# Tuning a nanobody against PqqD

The target was coenzyme PQQ biosynthesis protein PqqD, from the Terrabacteria group.

Target sequence: MGINFAMRVSVPEDVLIRELDGESVILNLKSERYFGLDEVGTRMWEVLSTSETIADAYQTLLSEYDVVPEQLQSDLDNLLEQLIQNGLINVSN

Starting nanobody, numbered sequentially: QVQLVESGGGLVQAGGSLRLSCAASERISSNYLMGWFRQAPGKEREFVAAILWSDGSTDYADSVKGRFTISRDNNKNTISLQMNSLKPEDTAVYYCAAIRLSLDGGFGELDVHWGQGTQVTVSS

Co-folded model of the target and the binder:
Amino acid sequence: MGINFAMRVSVPEDVLIRELDGESVILNLKSERYFGLDEVGTRMWEVLSTSETIADAYQTLLSEYDVVPEQLQSDLDNLLEQLIQNGLINVSN
Amino acid sequence: QVQLVESGGGLVQAGGSLRLSCAASERISSNYLMGWFRQAPGKEREFVAAILWSDGSTDYADSVKGRFTISRDNNKNTISLQMNSLKPEDTAVYYCAAIRLSLDGGFGELDVHWGQGTQVTVSS
């Protein structure tokens, strides 16, 4: 199921992120589970967390990467699904 | 598989200081994030401080900023937590944690290695 890109994202207060060599570790302090993101995933997370909506983030990322729009949409949708399922990001209207 | 041993806990009066230490059983390489967590009775474990082994950059929970300092000693293969201006609410078991940062693409869950914990008690 695809995520509605008109939605907003927020990072829960109990989620911390730390960057190492362009990759990231995300700490879910409530669940005590820890996750990693590669360089591209790290940038995607940064843009998501600083944009008003997912659509805004998508447009920013599309301008930054030489990628087919459909491929970026798929990659972003997959990352969002994983982040939501693991309690690392919230989506809302 | 890294083993972690905490030391330095104890009883201290409010306003006092303690220094915790955590020794790793094997060499900590540049791909580790090391840290301290704590758990007070009846509460969930919470983040206190972390240090990135590669460049020594640090992060702190808001509740301890300005009072606690995490540091590393590459030669001794240890991290430390200097705790100043201690308050009764700092009373907890303090755990050392190590996270090996090894990611071959994408998104994935990482394993956390925990120490056994050391008790810190701050009396009023």

All structures and binding outcomes here were computed predictions, not laboratory measurements.

## 1. Position 112

The first candidate put tyrosine in place of Val112, a nanobody CDR3 residue resting against target Tyr34. It was expected to be a weaker binder than the starting design, which remained the template. Tyrosine kept that contact and hydrogen-bonded to the target's Glu32 backbone, but its bulk may have fitted poorly.

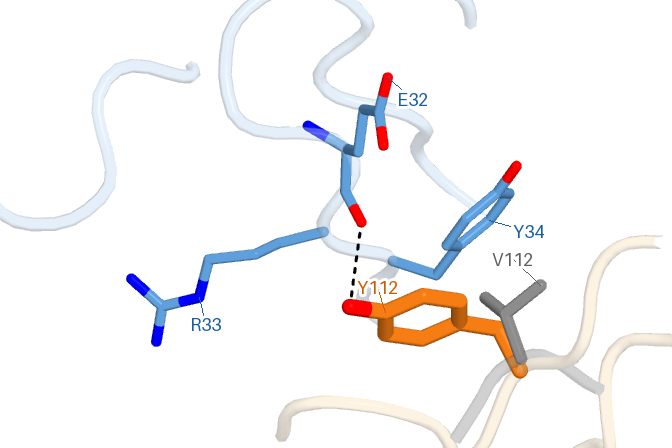
Tyrosine (orange) in place of Val112 (gray), with target Glu32, Arg33 and Tyr34 in blue. Only one of the repeated predictions is pictured each time, with dashes for its possible hydrogen bonds; a bond that most other predictions lack is treated as absent in the text.

## 2. Positions 57, 101 and 110

Asparagine went in place of CDR2's Ser57, which hydrogen-bonded to target Arg18. In CDR3, alanine replaced Leu101, which touched target Leu20 and Val25, and lysine replaced Leu110, which lay against target Val25 and Tyr34 through Gly36. The prediction was a much weaker binder. No reliable bound arrangement emerged, though placing a charge on Leu110's hydrophobic patch was a plausible cause.

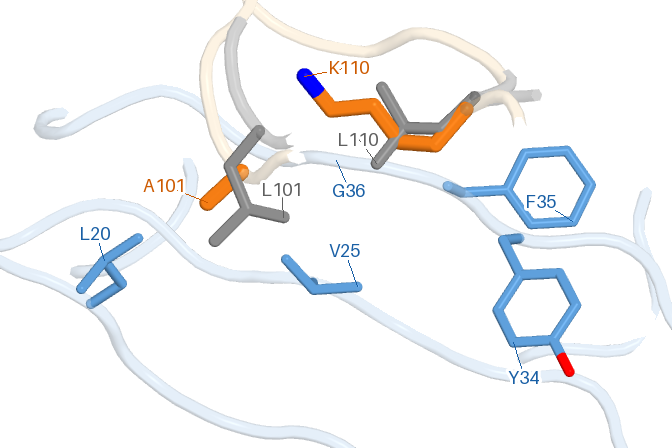
Lysine in place of Leu110 and alanine in place of Leu101, with target Leu20, Val25 and Tyr34.

## 3. Position 104

Serine in place of Asp104 altered a CDR3 residue with no lasting target contact. Expected binding was essentially unchanged, and the template stayed. Serine found no partner either, which probably explained the indifference.

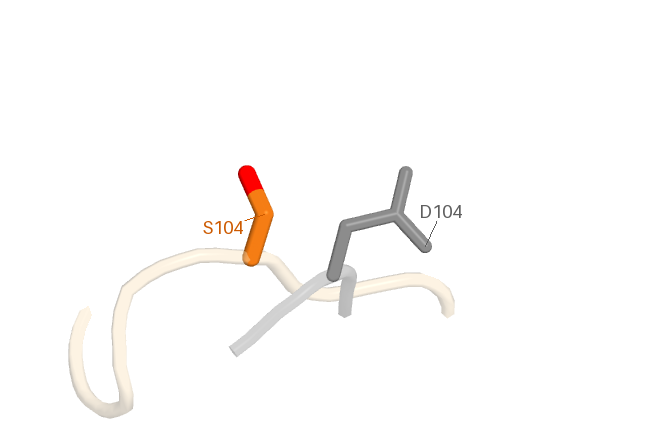
Serine in place of Asp104, with no target residue near enough to draw.

## 4. Position 101

Threonine was tried in place of Leu101, which touched target Leu20 and Val25. This candidate was expected to be a comparable binder and was not adopted. Threonine only grazed target Glu23 and Val25, suggesting that leucine's packing was dispensable.

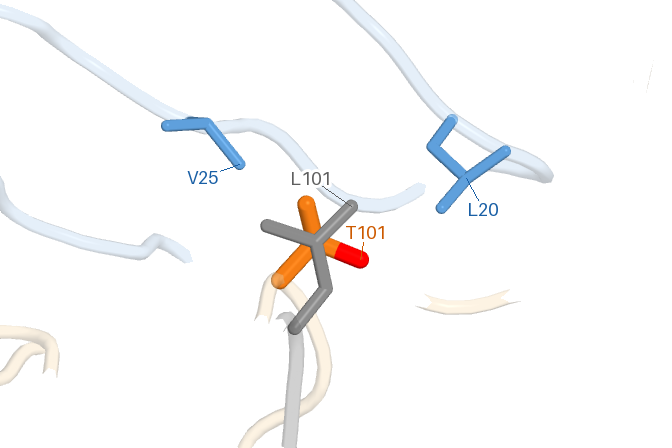
Threonine in place of Leu101, with target Leu20 and Val25.

## 5. Positions 57, 58 and 59

CDR2 received tyrosine in place of Ser57, isoleucine in place of Thr58 and arginine in place of Asp59. The serine had hydrogen-bonded to target Arg18, which the others merely brushed. A weaker binder was expected. Its placement was uncertain, so repulsion between the new arginine and Arg18 remained a guess.

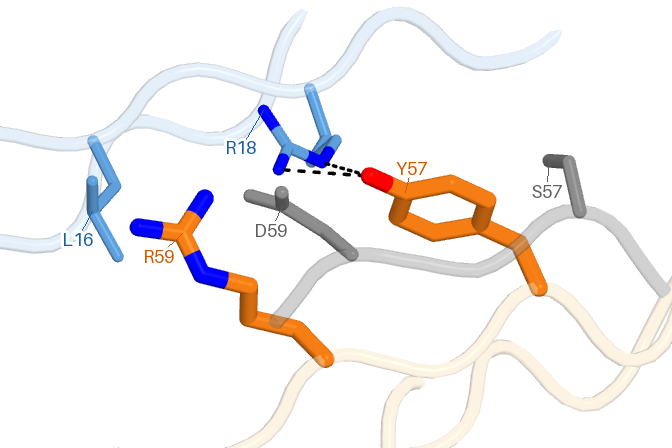
Arginine in place of Asp59 and tyrosine in place of Ser57, with target Leu16 and Arg18.

## 6. Position 107

Tyrosine went in place of Phe107, a CDR3 residue nestled among target Phe35, Leu37, Leu79, Gln82, Leu83 and Leu88. The result was expected to be a weaker binder. The ring lost Leu83 and Leu88, and binder Glu109 left Phe35, although binder Asp59 gained a salt bridge to target Arg18. This oily pocket probably accommodated the hydroxyl poorly.

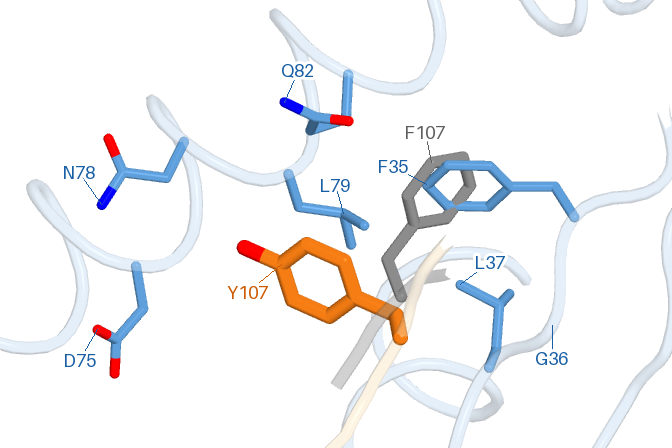
Tyrosine in place of Phe107, with target Phe35, Leu37, Leu79 and Gln82.

## 7. Position 103

This candidate had isoleucine in place of CDR3's Leu103, which lay along target Gly36, Leu37 and Asp38. Predicted binding held level, leaving the template as it was. Isoleucine, similar in size and hydrophobicity, kept the same neighbors.

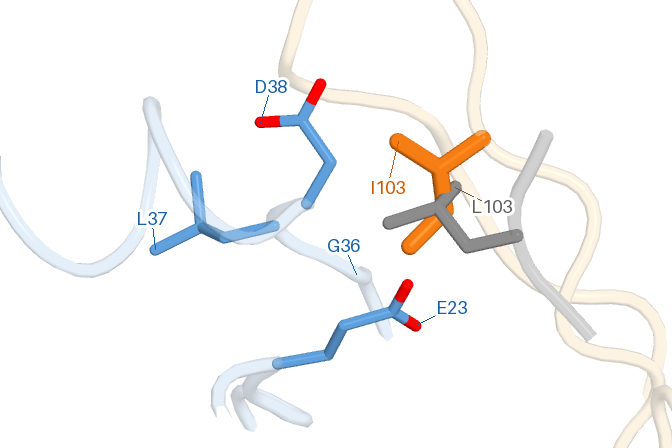
Isoleucine in place of Leu103, with target Gly36, Leu37 and Asp38.

## 8. Positions 99, 103 and 106

CDR3 took phenylalanine in place of both Ile99 and Leu103, and asparagine in place of Gly106. On the target, Ile99 had touched Tyr34, Leu103 had covered Gly36 through Asp38, and Gly106 had shared a backbone hydrogen bond with Asp38. Expected to be a stronger binder, this candidate became the template.

Both phenylalanines preserved the earlier contacts. Asparagine kept the backbone bond, added a side-chain hydrogen bond to Asp38, and settled against target Asp38 and Val40. That may have helped, but no mutation was tested alone.

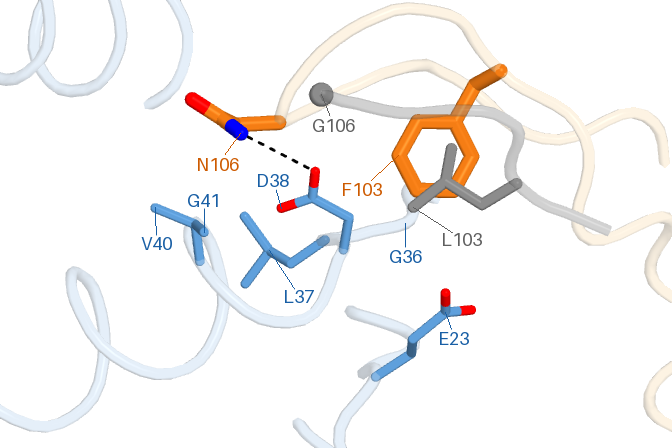
Asparagine in place of Gly106 and phenylalanine in place of Leu103, with target Leu37, Asp38 and Val40.

## 9. Positions 105, 106 and 108

The CDR3 mutations were phenylalanine in place of Gly105, aspartate in place of Asn106 and valine in place of Gly108. Gly105 had skimmed target Asp38, Asn106 had hydrogen-bonded to it, and Gly108 had paired backbones with target Gly36. A much weaker binder was predicted.

The backbone bonds survived, but the side-chain bond vanished and binder Phe103 lost target Leu37 and Asp38. Aspartate may have repelled Asp38, while the added bulk may have displaced the loop.

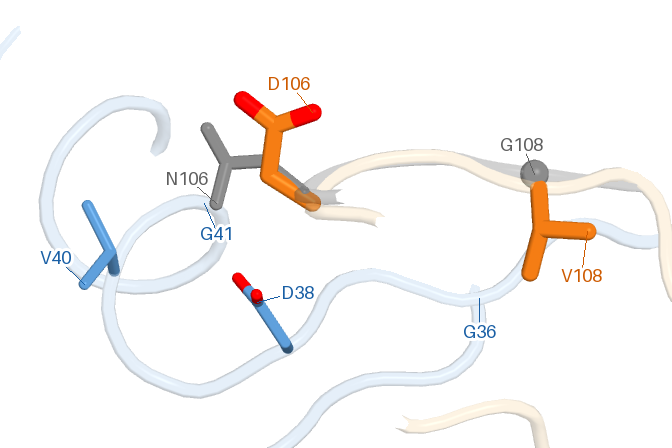
Aspartate in place of Asn106 and valine in place of Gly108, with target Gly36, Asp38 and Val40.

## 10. Positions 31, 102 and 112

Next came serine in place of CDR1's Asn31, aspartate in place of CDR3's Ser102 and alanine in place of Val112. Only the valine had a steady target partner, Tyr34. The combination was expected to be a stronger binder and became the template.

Alanine still touched Tyr34, the other new residues stayed unengaged, and binder Asp59 reached target Leu20. These contacts did not clearly explain the gain.

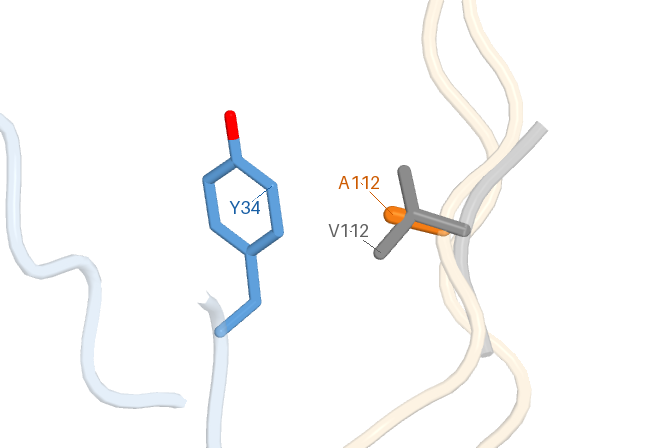
Alanine in place of Val112, with target Tyr34.

## 11. Position 55

Serine went in place of Asp55, a CDR2 residue close to target Asp21. This candidate was expected to be a much stronger binder and took over as the template.

Serine hydrogen-bonded to Asp21, as did binder Ser57. Binder Leu52 also met Asp21, and the backbone of framework Tyr60 bonded to target Arg18. Relieving repulsion between negative charges likely let CDR2 settle against the target.

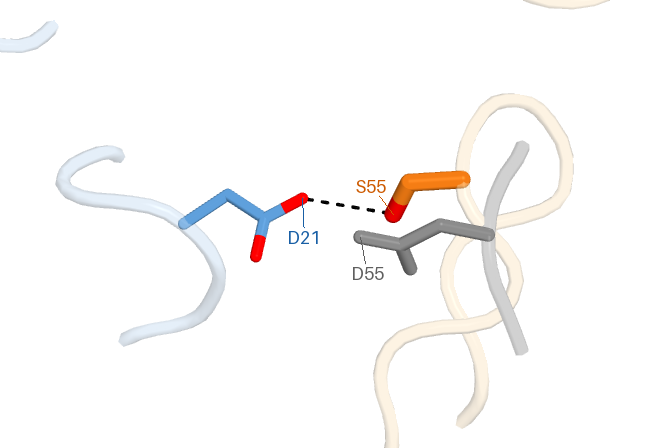
Serine in place of Asp55, with target Asp21.

## 12. Positions 52, 106 and 110

This candidate combined asparagine in place of CDR2's Leu52, methionine in place of Asn106 and aspartate in place of Leu110. Their respective target partners had been Asp21; Asp38 and Val40; and Val25 with Tyr34 through Gly36. It was expected to be a far weaker binder.

Asn52 hydrogen-bonded to Asp21, and Met106 traded its side-chain bond for contacts reaching target Met44 and Leu79. Asp110 retained only Tyr34, so lost hydrophobic packing probably contributed.

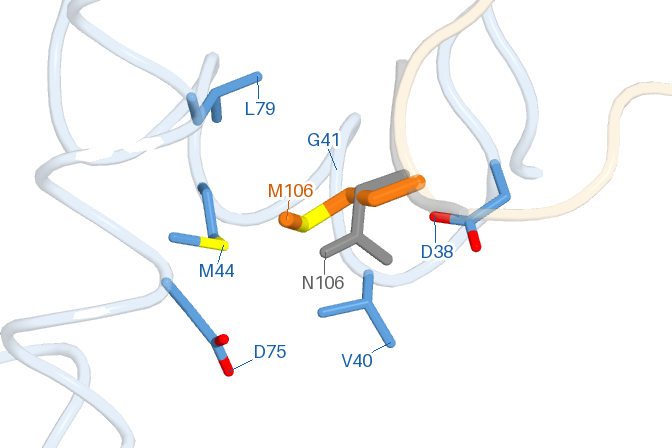
Methionine in place of Asn106, with target Asp38, Met44, Asp75 and Leu79.

## 13. Position 110

Methionine was tried in place of Leu110, which covered target Val25 and Tyr34 through Gly36 and paired backbones with Tyr34. The expectation was a weaker binder. Methionine preserved these interactions, although binder Phe103 lost target Asp38. Leucine's branched, less flexible side chain may have fitted better.

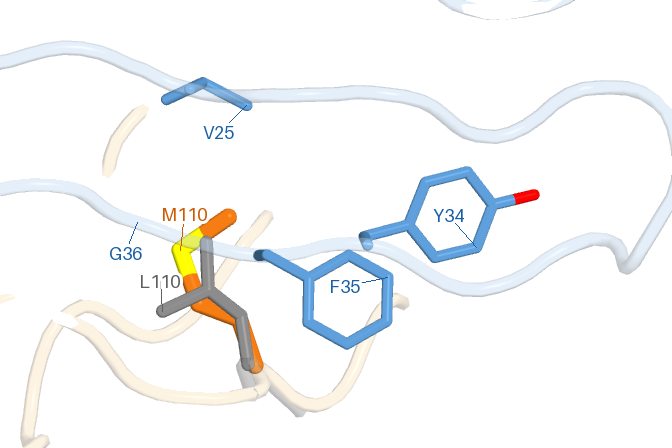
Methionine in place of Leu110, with target Val25, Tyr34, Phe35 and Gly36.

## 14. Positions 58, 99 and 106

Tryptophan went in place of Thr58, and tyrosine in place of both Phe99 and Asn106. On the target, Thr58 had brushed Leu20, Phe99 had touched Leu27 and Tyr34, and Asn106 had engaged Asp38 and Val40. A much weaker binder was expected.

Tyr99 lost Leu27, and framework Trp114 lost its hydrogen bond to Tyr34. Tyr106's side chain bonded to the target's Asp75 backbone instead of Asp38. Any of these shifts could have mattered.

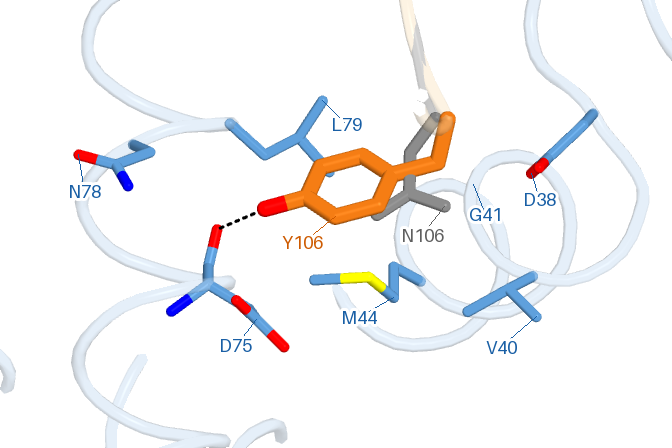
Tyrosine in place of Asn106, with target Asp38, Asp75 and Leu79.

## 15. Positions 52, 59 and 106

Here the mutations were valine in place of Leu52, proline in place of Asp59 and leucine in place of Asn106. Their respective target contacts had been Asp21; Arg18 and Leu20; and Asp38 and Val40. Predicted binding fell sharply.

Valine made only glancing contact, proline gave up the Arg18 salt bridge, and leucine's side chain could not hydrogen-bond. Binder Ser57 and Tyr60 also lost their bonds, suggesting a disrupted polar network around CDR2.

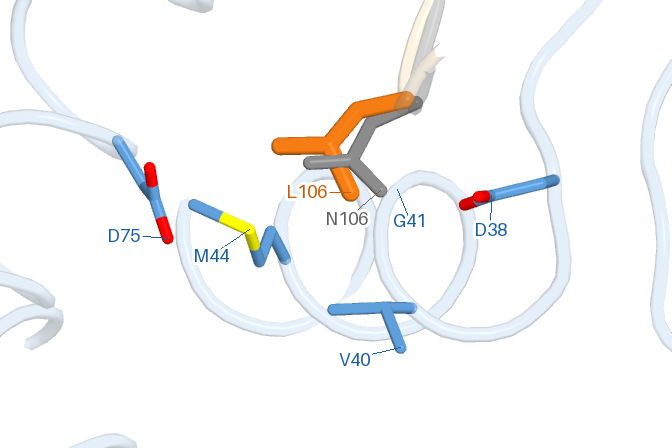
Leucine in place of Asn106, with target Asp38, Val40, Gly41 and Met44.

## 16. Positions 57, 105 and 106

Lysine went in place of Ser57, which hydrogen-bonded to target Asp21, and histidine in place of both Gly105 and Asn106, which respectively skimmed and bonded to target Asp38. This was expected to be a much weaker binder.

His106 reproduced asparagine's contacts, while His105 had no stable partner. Lysine touched Asp21 without a hydrogen bond, despite its opposite charge. Losing that bond, or glycine's flexibility, may have been responsible.

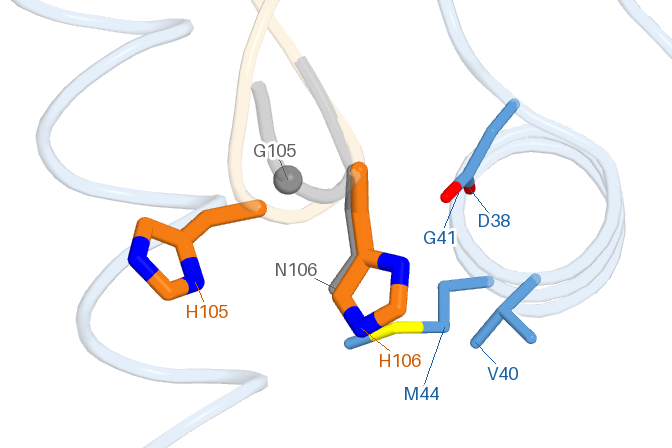
Histidine in place of both Asn106 and Gly105, with target Asp38 and Val40.

## The resulting nanobody

Candidate 11 was the best overall, expected to be a much stronger binder than the start. It carried Ser31, Ser55, Phe99, Asp102, Phe103, Asn106 and Ala112.

Final sequence: QVQLVESGGGLVQAGGSLRLSCAASERISSSYLMGWFRQAPGKEREFVAAILWSSGSTDYADSVKGRFTISRDNNKNTISLQMNSLKPEDTAVYYCAAFRLDFDGNFGELDAHWGQGTQVTVSS

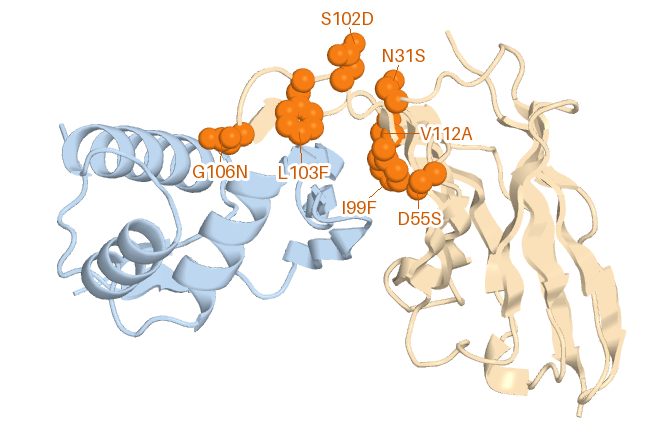
The final complex, with the target pale blue, the nanobody pale orange and mutated side chains as orange spheres.

## What the predictions favored

The predictions favored a CDR3 whose backbone at 106, 108 and 110 hydrogen-bonded to target Asp38, Gly36 and Tyr34. Phenylalanine at 107 suited the hydrophobic pocket, and leucine at 110 suited the patch around target Val25. Phenylalanines at 99 and 103, asparagine at 106 and alanine at 112 were favored only within combinations.

In CDR2, the clearest preference was for small, neutral serine at 55, opposite target Asp21. Binder Ser57 shared that partner, while Asp59 paired with target Arg18.

Single mutations argued against a negative charge at binder position 55, tyrosine at 107 or 112, and methionine at 110. Less directly, combinations argued against charge at 110, bulk in place of Gly105 or Gly108, and giving up the polar contacts of Ser57, Asp59 and Asn106.